The target is a bacterial protein with a peptidase A2 domain, and the sequence shown may be just one domain of it.

Target sequence: MKICVHDGLPFTKVLLKHRGRSVEVDRILIDSGSAGTVFDVDELAKIDLLPELNDVIRTVFGIGGTEFVVEKNIDQISLMSLELKNFPIEIGSVDYGFEMKGILGFNFLVRTKAVIDLGQLRIYSGKAGD

Starting nanobody: QVQLQESGGGLVQAGGSLRLSCAASGRTYSIFSMGWFRQAPGKEREFVATVNLYMDSTVYADFVKGRFTLSRDNAKNMVYLQMNSLKPEDTAVYYCGASRRLRPSRPESLYAYWGQGTQVTVSS

Modelled complex:
Amino acid sequence: MKICVHDGLPFTKVLLKHRGRSVEVDRILIDSGSAGTVFDVDELAKIDLLPELNDVIRTVFGIGGTEFVVEKNIDQISLMSLELKNFPIEIGSVDYGFEMKGILGFNFLVRTKAVIDLGQLRIYSGKAGD
Amino acid sequence: QVQLQESGGGLVQAGGSLRLSCAASGRTYSIFSMGWFRQAPGKEREFVATVNLYMDSTVYADFVKGRFTLSRDNAKNMVYLQMNSLKPEDTAVYYCGASRRLRPSRPESLYAYWGQGTQVTVSS
Repeated sequence: MKICVHDGLPFTKVLLKHRGRSVEVDRILIDSGSAGTVFDVDELAKIDLLPELNDVIRTVFGIGGTEFVVEKNIDQISLMSLELKNFPIEIGSVDYGFEMKGILGFNFLVRTKAVIDLGQLRIYSGKAGD
Repeated sequence: QVQLQESGGGLVQAGGSLRLSCAASGRTYSIFSMGWFRQAPGKEREFVATVNLYMDSTVYADFVKGRFTLSRDNAKNMVYLQMNSLKPEDTAVYYCGASRRLRPSRPESLYAYWGQGTQVTVSS
């Protein structure tokens, strides 16, 4: 998968599936420094994955201080061959002063054994030789 | 988008009470907190109170001093501001605001949606 550079930062596109609905979300920041994977609530509304009363609330720490997110499990998240099922995602605000719709965090990257090749601006599976 | 509609403003004598209401409609799934701000003539808009819609977390400005109580009805997408022991200095236009942040926030710049405002006038 090609990494697209916007505002000096690495972005990609992911496919989300939940309860038989799917959406492809662009402007997803690749961030190995984020413990969780976050999506803007407006994108998740397209697949009816919405915050509910009594959902788990998680505290996340960022440059702007402490923020809160709603945690939910999504049926499937994929970036080409990098795929996970029944995966925990966070729903919240992703406003960092530039346009983005989510963060692909360390939890996804490590579980998929992702390789981020900054020299070629590509992301792919590290287990391809297996 | 989200639309906000305030109601319940009016004229009241000092020491009296008013109850403001704010109804949210549209894409209400996109907001996580709602609150009240006020603006007196010639002044900047100032924070009054805000509540998280998913947690039991409410924040009040210091000048409230227990006189105002913010409550919510999530089933109706409503918040209410019960204002007791009103003073002439409470005279202002009261605005409902909604934020895309779960953390109850004081700065008005963190609120994405606003109502048209409702006038509260407290006479001596």

Numbering runs sequentially along each chain, without an antibody scheme. All structures and binding outcomes here are computational predictions, and none has been measured.

The target site combines helix residues Val41, Asp42 and Ala45, strand residues including Ile57 and Glu67 to Val70, and loops carrying Asp40, Leu50 to Leu53 and Gly92 to Asp95. The nanobody meets it with all three binding loops: CDR1 through Tyr29 and Phe32, CDR2 through Tyr54 and Met55, and CDR3 through Arg100 to Arg103.

## Variant 1

With Tyr29Gly, Ser30Arg and Tyr54Ser in the binder, the modelled interface deteriorates sharply. Tyr29 originally packs against target Ala45 and Leu50, and Tyr54 against target Pro51, Glu52 and Leu53. Losing both rings plausibly removes much of the packing, but the variant cannot be placed reliably, so its contacts are unknown.

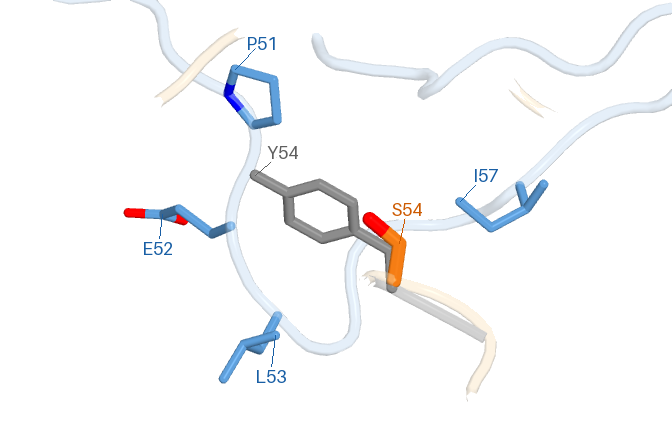
Tyr54Ser laid onto the earlier design's pose near target Pro51, Glu52, Leu53 and Ile57, with the old side chain gray, the new one orange and target residues blue. These views use one predicted model apiece and draw its polar contacts as dashes; the text follows the consensus of the predictions, so the two can differ.

## Variant 2

Tyr54Arg alone makes the modelled interface deteriorate, leaving no dependable pose. A flexible, charged chain is probably a poor substitute for a flat ring against target Pro51 and Leu53, even with acidic Glu52 nearby.

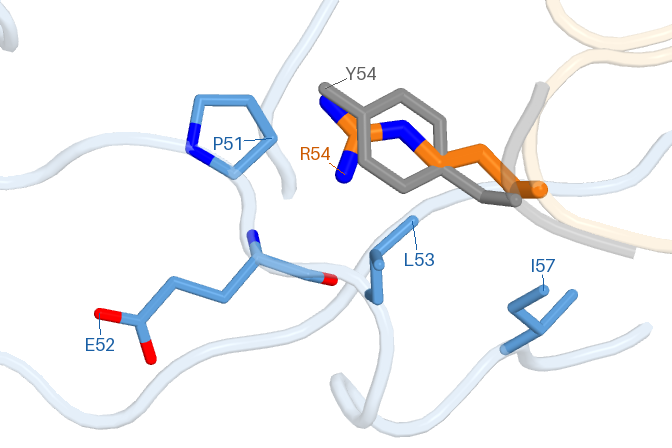
Tyr54Arg beside target Pro51, Glu52, Leu53 and Ile57.

## Variant 3

Ser30Asp, Arg101Ser and Leu102Tyr go in together, and the modelled interface deteriorates greatly. Binder Leu102 normally lies against target Ile57, Phe68 and Val69, where tyrosine may be too bulky. Asp30 could be repelled by target Asp42, and serine cannot keep Arg101's salt bridge to target Glu67. The pose is too uncertain to tell these effects apart.

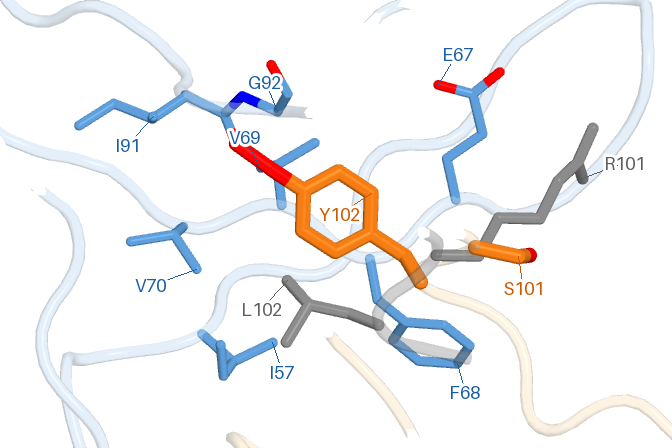
Leu102Tyr and Arg101Ser with target Ile57, Glu67 to Val70, Ile91 and Gly92.

## Variant 4

Under Leu53Arg, Arg101Ser and Pro104Leu, the modelled interface deteriorates. In the starting design, binder Leu53 only grazes target Leu53, and Pro104 makes no consistent contact. Replacing a rigid proline could loosen CDR3, but with three mutations and no trustworthy pose the cause stays open.

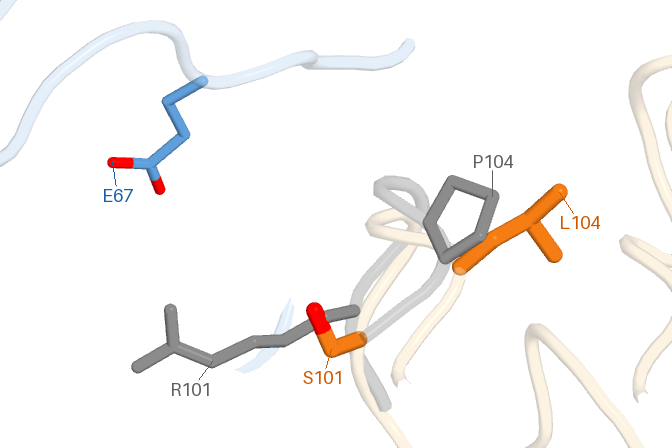
Arg101Ser and Pro104Leu with target Glu67.

## Variant 5

Combining Ser30Glu, Phe32Ile and Tyr54Val makes the modelled interface deteriorate severely. Binder Phe32 packs against target Val41 and Pro51, and Tyr54 shares that proline. The shorter, branched replacements may cover this patch poorly, while Glu30 adds negative charge near target Asp42. No reliable pose emerges to check either idea.

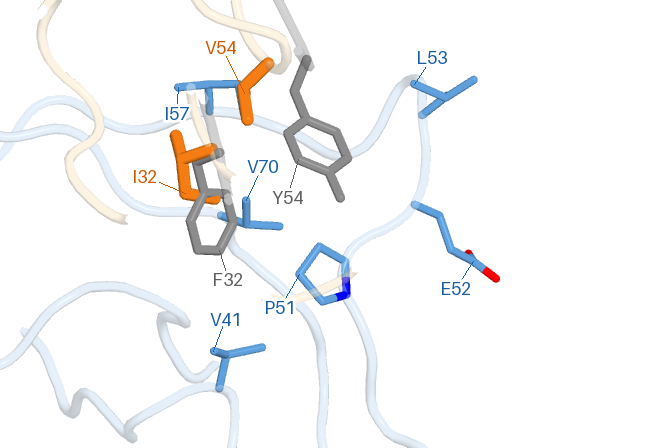
Tyr54Val and Phe32Ile laid onto the earlier design's pose near target Val41, Pro51 to Leu53, Ile57 and Val70.

## Variant 6

The mutations are Leu53Tyr, Arg100Gln and Arg101Thr, and the modelled interface deteriorates markedly, with no settled pose. Binder Arg100 starts with salt bridges to target Asp40 and Asp42, which neutral glutamine cannot form. That is a plausible cost, though it is inseparable from the loss of Arg101 and the added bulk in CDR2.

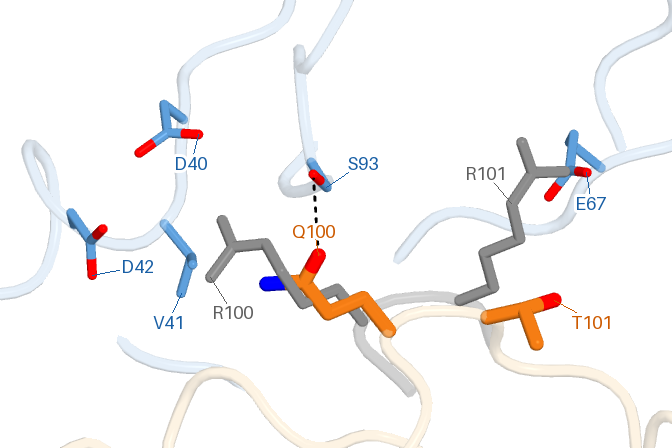
Arg100Gln and Arg101Thr near target Asp40 to Asp42, Glu67 and Ser93.

## Variant 7

With Ser30Thr alone, the modelled interface deteriorates and the pose becomes uncertain. Binder Ser30 only brushes target Val41 and Asp42, so its contacts explain little. Perhaps there is no room for a branched side chain here.

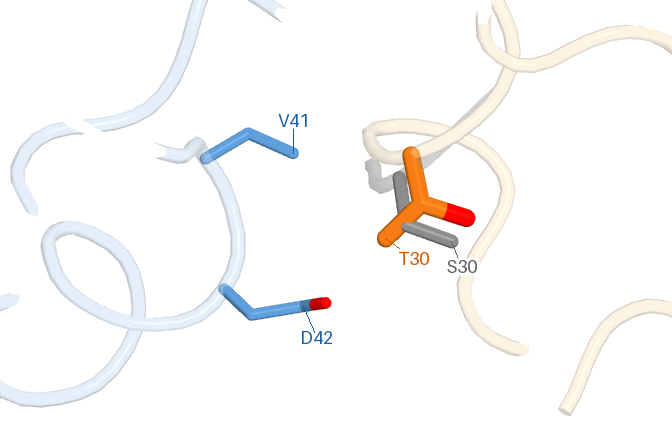
Ser30Thr next to target Val41 and Asp42.

## Variant 8

Tyr54His causes the modelled interface to deteriorate. Histidine keeps an aromatic ring, but a smaller, more polar one that may cover target Pro51 to Leu53 less well. Its own contacts cannot be established.

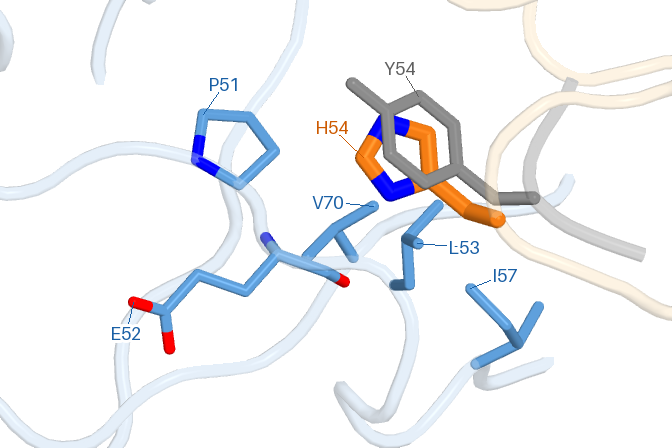
Tyr54His with target Pro51 to Leu53, Ile57 and Val70.

## Variant 9

When Phe32Val, Tyr54His and Met55Pro are combined, the modelled interface deteriorates steeply, again without a reliable pose. The drop exceeds that for Tyr54His alone, suggesting a further cost from the other mutations. Valine has less reach toward target Val41 and Pro51, while proline constrains CDR2 and replaces the methionine that rests on target Ile57.

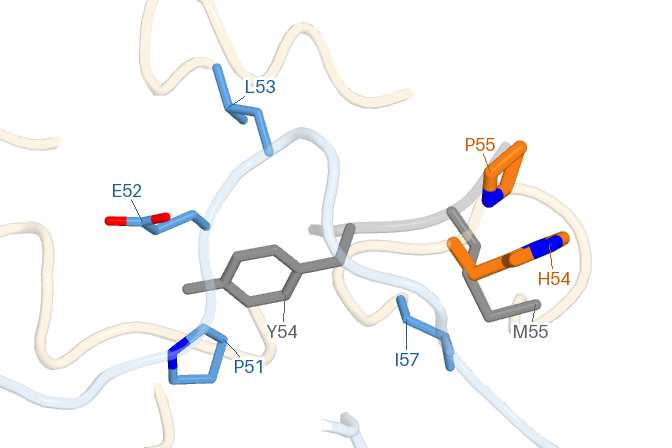
Tyr54His and Met55Pro near target Pro51 to Leu53 and Ile57.

## Variant 10

Arg103Gln leaves the modelled interface essentially unchanged. Glutamine keeps the packing against target Phe68 but lacks arginine's hydrogen bond to the target Thr66 backbone. The salt bridge from binder Arg101 to target Glu67 also disappears, so neither polar contact seems essential. The mutation is not carried forward.

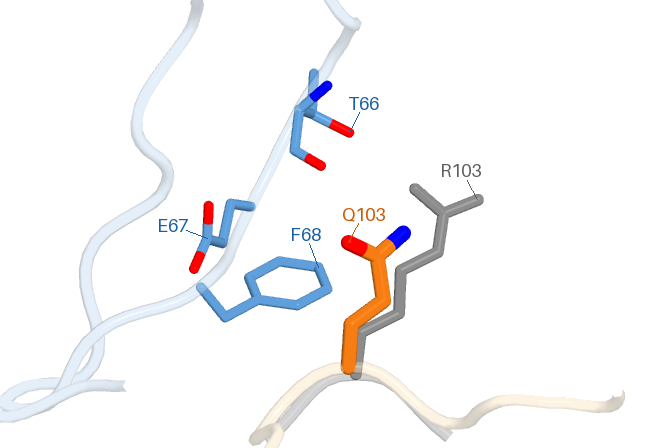
Arg103Gln beside target Thr66, Glu67 and Phe68.

## Variant 11

With Tyr54Asn, the modelled interface deteriorates and no clear pose remains. A short polar amide offers little surface for target Pro51 and Leu53. Like the arginine and histidine results, this suggests that the position favors a broad, largely nonpolar ring.

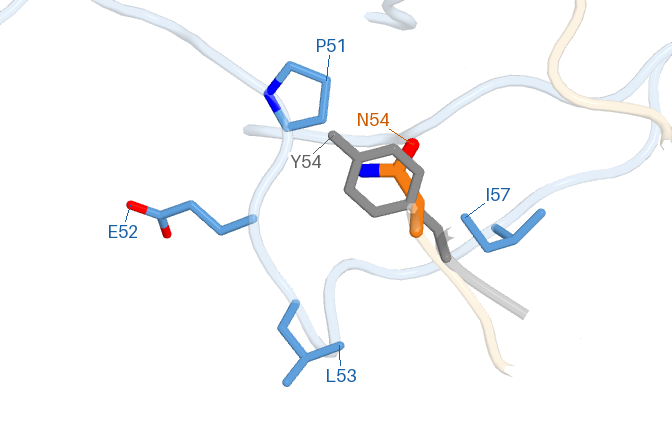
Tyr54Asn facing target Pro51 to Leu53 and Ile57.

## Variant 12

Tyr54Arg, Met55Phe and Arg101Ser together make the modelled interface deteriorate heavily, more than Tyr54Arg does alone. Rigid phenylalanine may fit against target Ile57 less easily than flexible methionine. The placement is unreliable, however, and the share due to Arg101Ser is unknown.

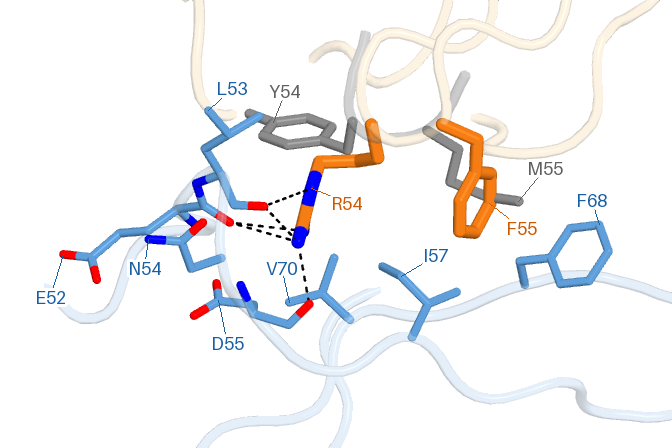
Tyr54Arg and Met55Phe with target Glu52 to Asp55, Ile57, Phe68 and Val70.

## Variant 13

This variant carries Phe32Tyr, Arg101Gln and Arg103Phe, and the modelled interface deteriorates sharply. The mutations add a hydroxyl near target Val41 and Pro51 and remove both arginines that reach target Thr66 to Phe68. Without a credible pose, no single one can be held responsible.

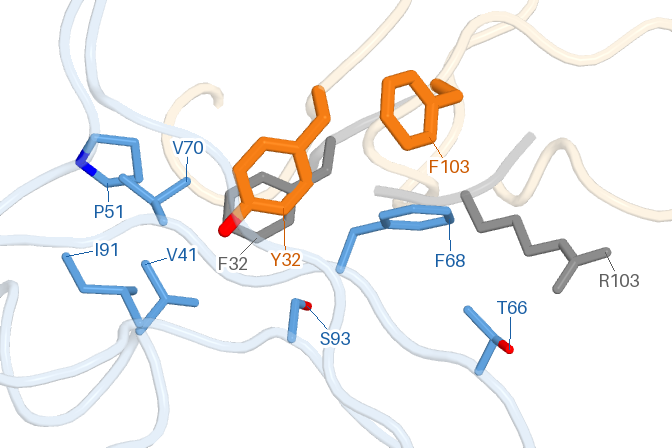
Phe32Tyr and Arg103Phe among target Val41, Pro51, Thr66, Phe68, Val70, Ile91 and Ser93.

## Variant 14

Phe32Tyr is now tested alone, and the modelled interface deteriorates greatly. One added hydroxyl is enough to leave the pose unresolved. The binder's ring sits against nonpolar target Val41 and Pro51, where a hydroxyl probably lacks either space or a hydrogen-bond partner. This mutation could by itself account for the previous result.

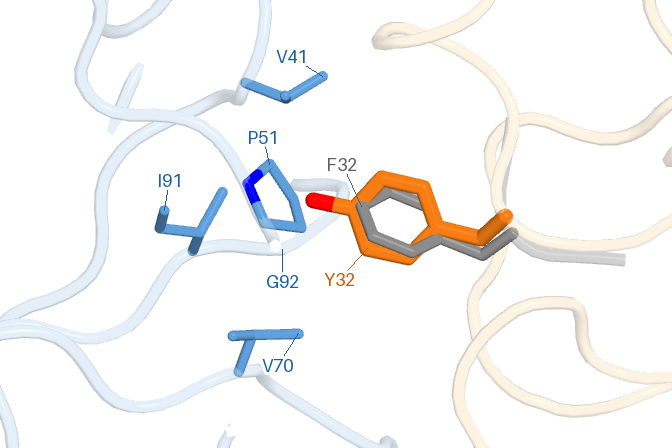
Phe32Tyr with target Val41, Pro51, Val70, Ile91 and Gly92.

## Variant 15

With Tyr54Phe, Met55Gly and Arg101Asn, the modelled interface deteriorates severely and the placement is uncertain. Phenylalanine preserves the ring that faces target Pro51 to Leu53, but glycine leaves no side chain for target Ile57 and may loosen CDR2. This combination cannot show whether the binder needs Tyr54's hydroxyl.

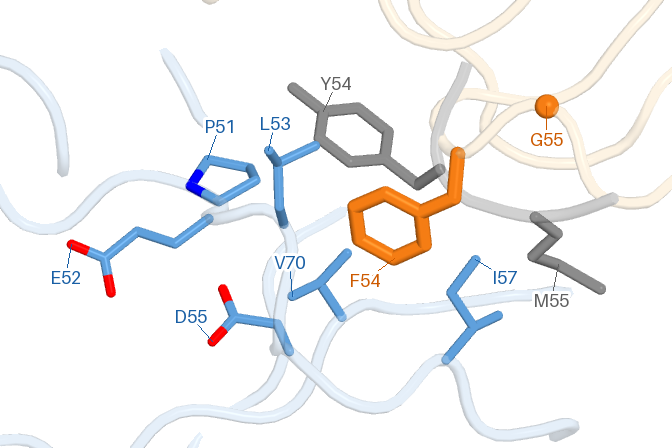
Tyr54Phe and Met55Gly near target Pro51 to Leu53, Asp55, Ile57 and Val70.

## Variant 16

Ser30Ala, Asn52Ser and Leu53Ile are introduced together, and the modelled interface improves greatly. The mutated residues remain peripheral: Ala30 skims target Val41 and Asp42, Ser52 has no consistent contact, and Ile53 grazes target Leu53.

The gains appear in their neighbors, as binder Tyr29 now also packs against target Val41 and binder Tyr54 reaches target Val70. The mutations may help the loops seat these rings, though none can be credited individually. All three are carried forward as the best design so far.

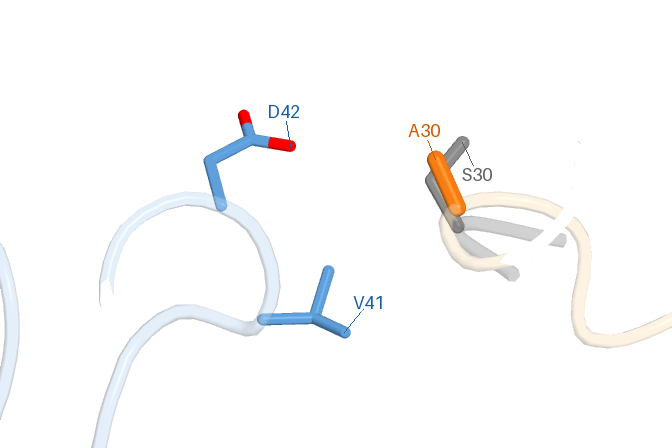
Ser30Ala next to target Val41 and Asp42.

## Variant 17

Adding Arg101Ile to the best design so far makes the modelled interface improve. The salt bridge from Arg101 to target Glu67 gives way to isoleucine packing against target Val94 and Asp95.

Elsewhere, binder Tyr29 gains a hydrogen bond to target Asp42, Phe32 reaches target Gly92, and Arg100 packs against target Asp95. Binder Met55 leaves target Ile57, and Arg103 loses its hydrogen bond to the target Thr66 backbone. A nonpolar side chain appears to settle CDR3 against the target's Gly92 to Asp95 loop, outweighing those losses. The mutation is kept.

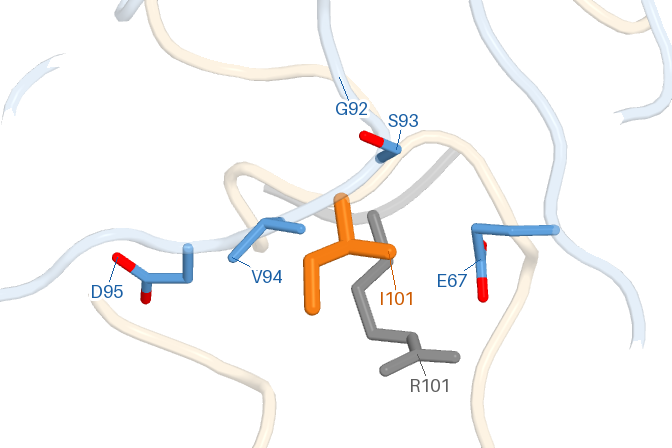
Arg101Ile with target Glu67 and Gly92 to Asp95.

## What the target favors

The best design overall carries Ser30Ala, Asn52Ser, Leu53Ile and Arg101Ile. Its modelled interface is confidently placed and much improved over the start.

Final nanobody: QVQLQESGGGLVQAGGSLRLSCAASGRTYAIFSMGWFRQAPGKEREFVATVSIYMDSTVYADFVKGRFTLSRDNAKNMVYLQMNSLKPEDTAVYYCGASRILRPSRPESLYAYWGQGTQVTVSS

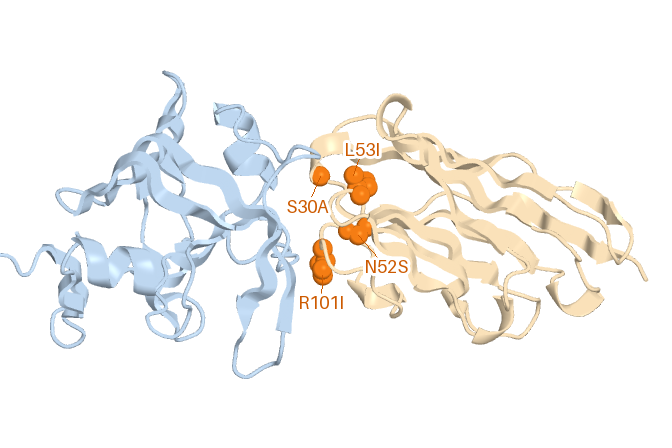
The whole final complex, with the target pale blue, the binder pale orange and side chains that differ from the start as orange spheres.

The predictions favor aromatic packing from CDR1 and CDR2. Binder Tyr29 covers target Val41, Asp42, Ala45 and Leu50, Phe32 meets target Val41, Pro51, Ile91 and Gly92, and Tyr54 spans target Pro51 to Leu53 and Val70. The evidence is firmest for Phe32 and Tyr54, which were mutated singly.

In CDR3, they favor aliphatic residues flanked by positive charges. Binder Ile101 packs against target Val94 and Asp95, while Leu102 lies against target Ile57 and Phe68 to Val70 and forms a backbone hydrogen bond with target Gly92. Binder Arg100 makes salt bridges with target Asp40, Asp42 and Asp95. Arg103 pairs with target Glu67 and joins Met55 against target Phe68, although glutamine was tolerated there in the starting design.

The predictions argue against a hydroxyl on the ring at binder position 32, charged or smaller polar residues at 54, and threonine at 30. They favor keeping position 30 small and choosing packing over a salt bridge at 101.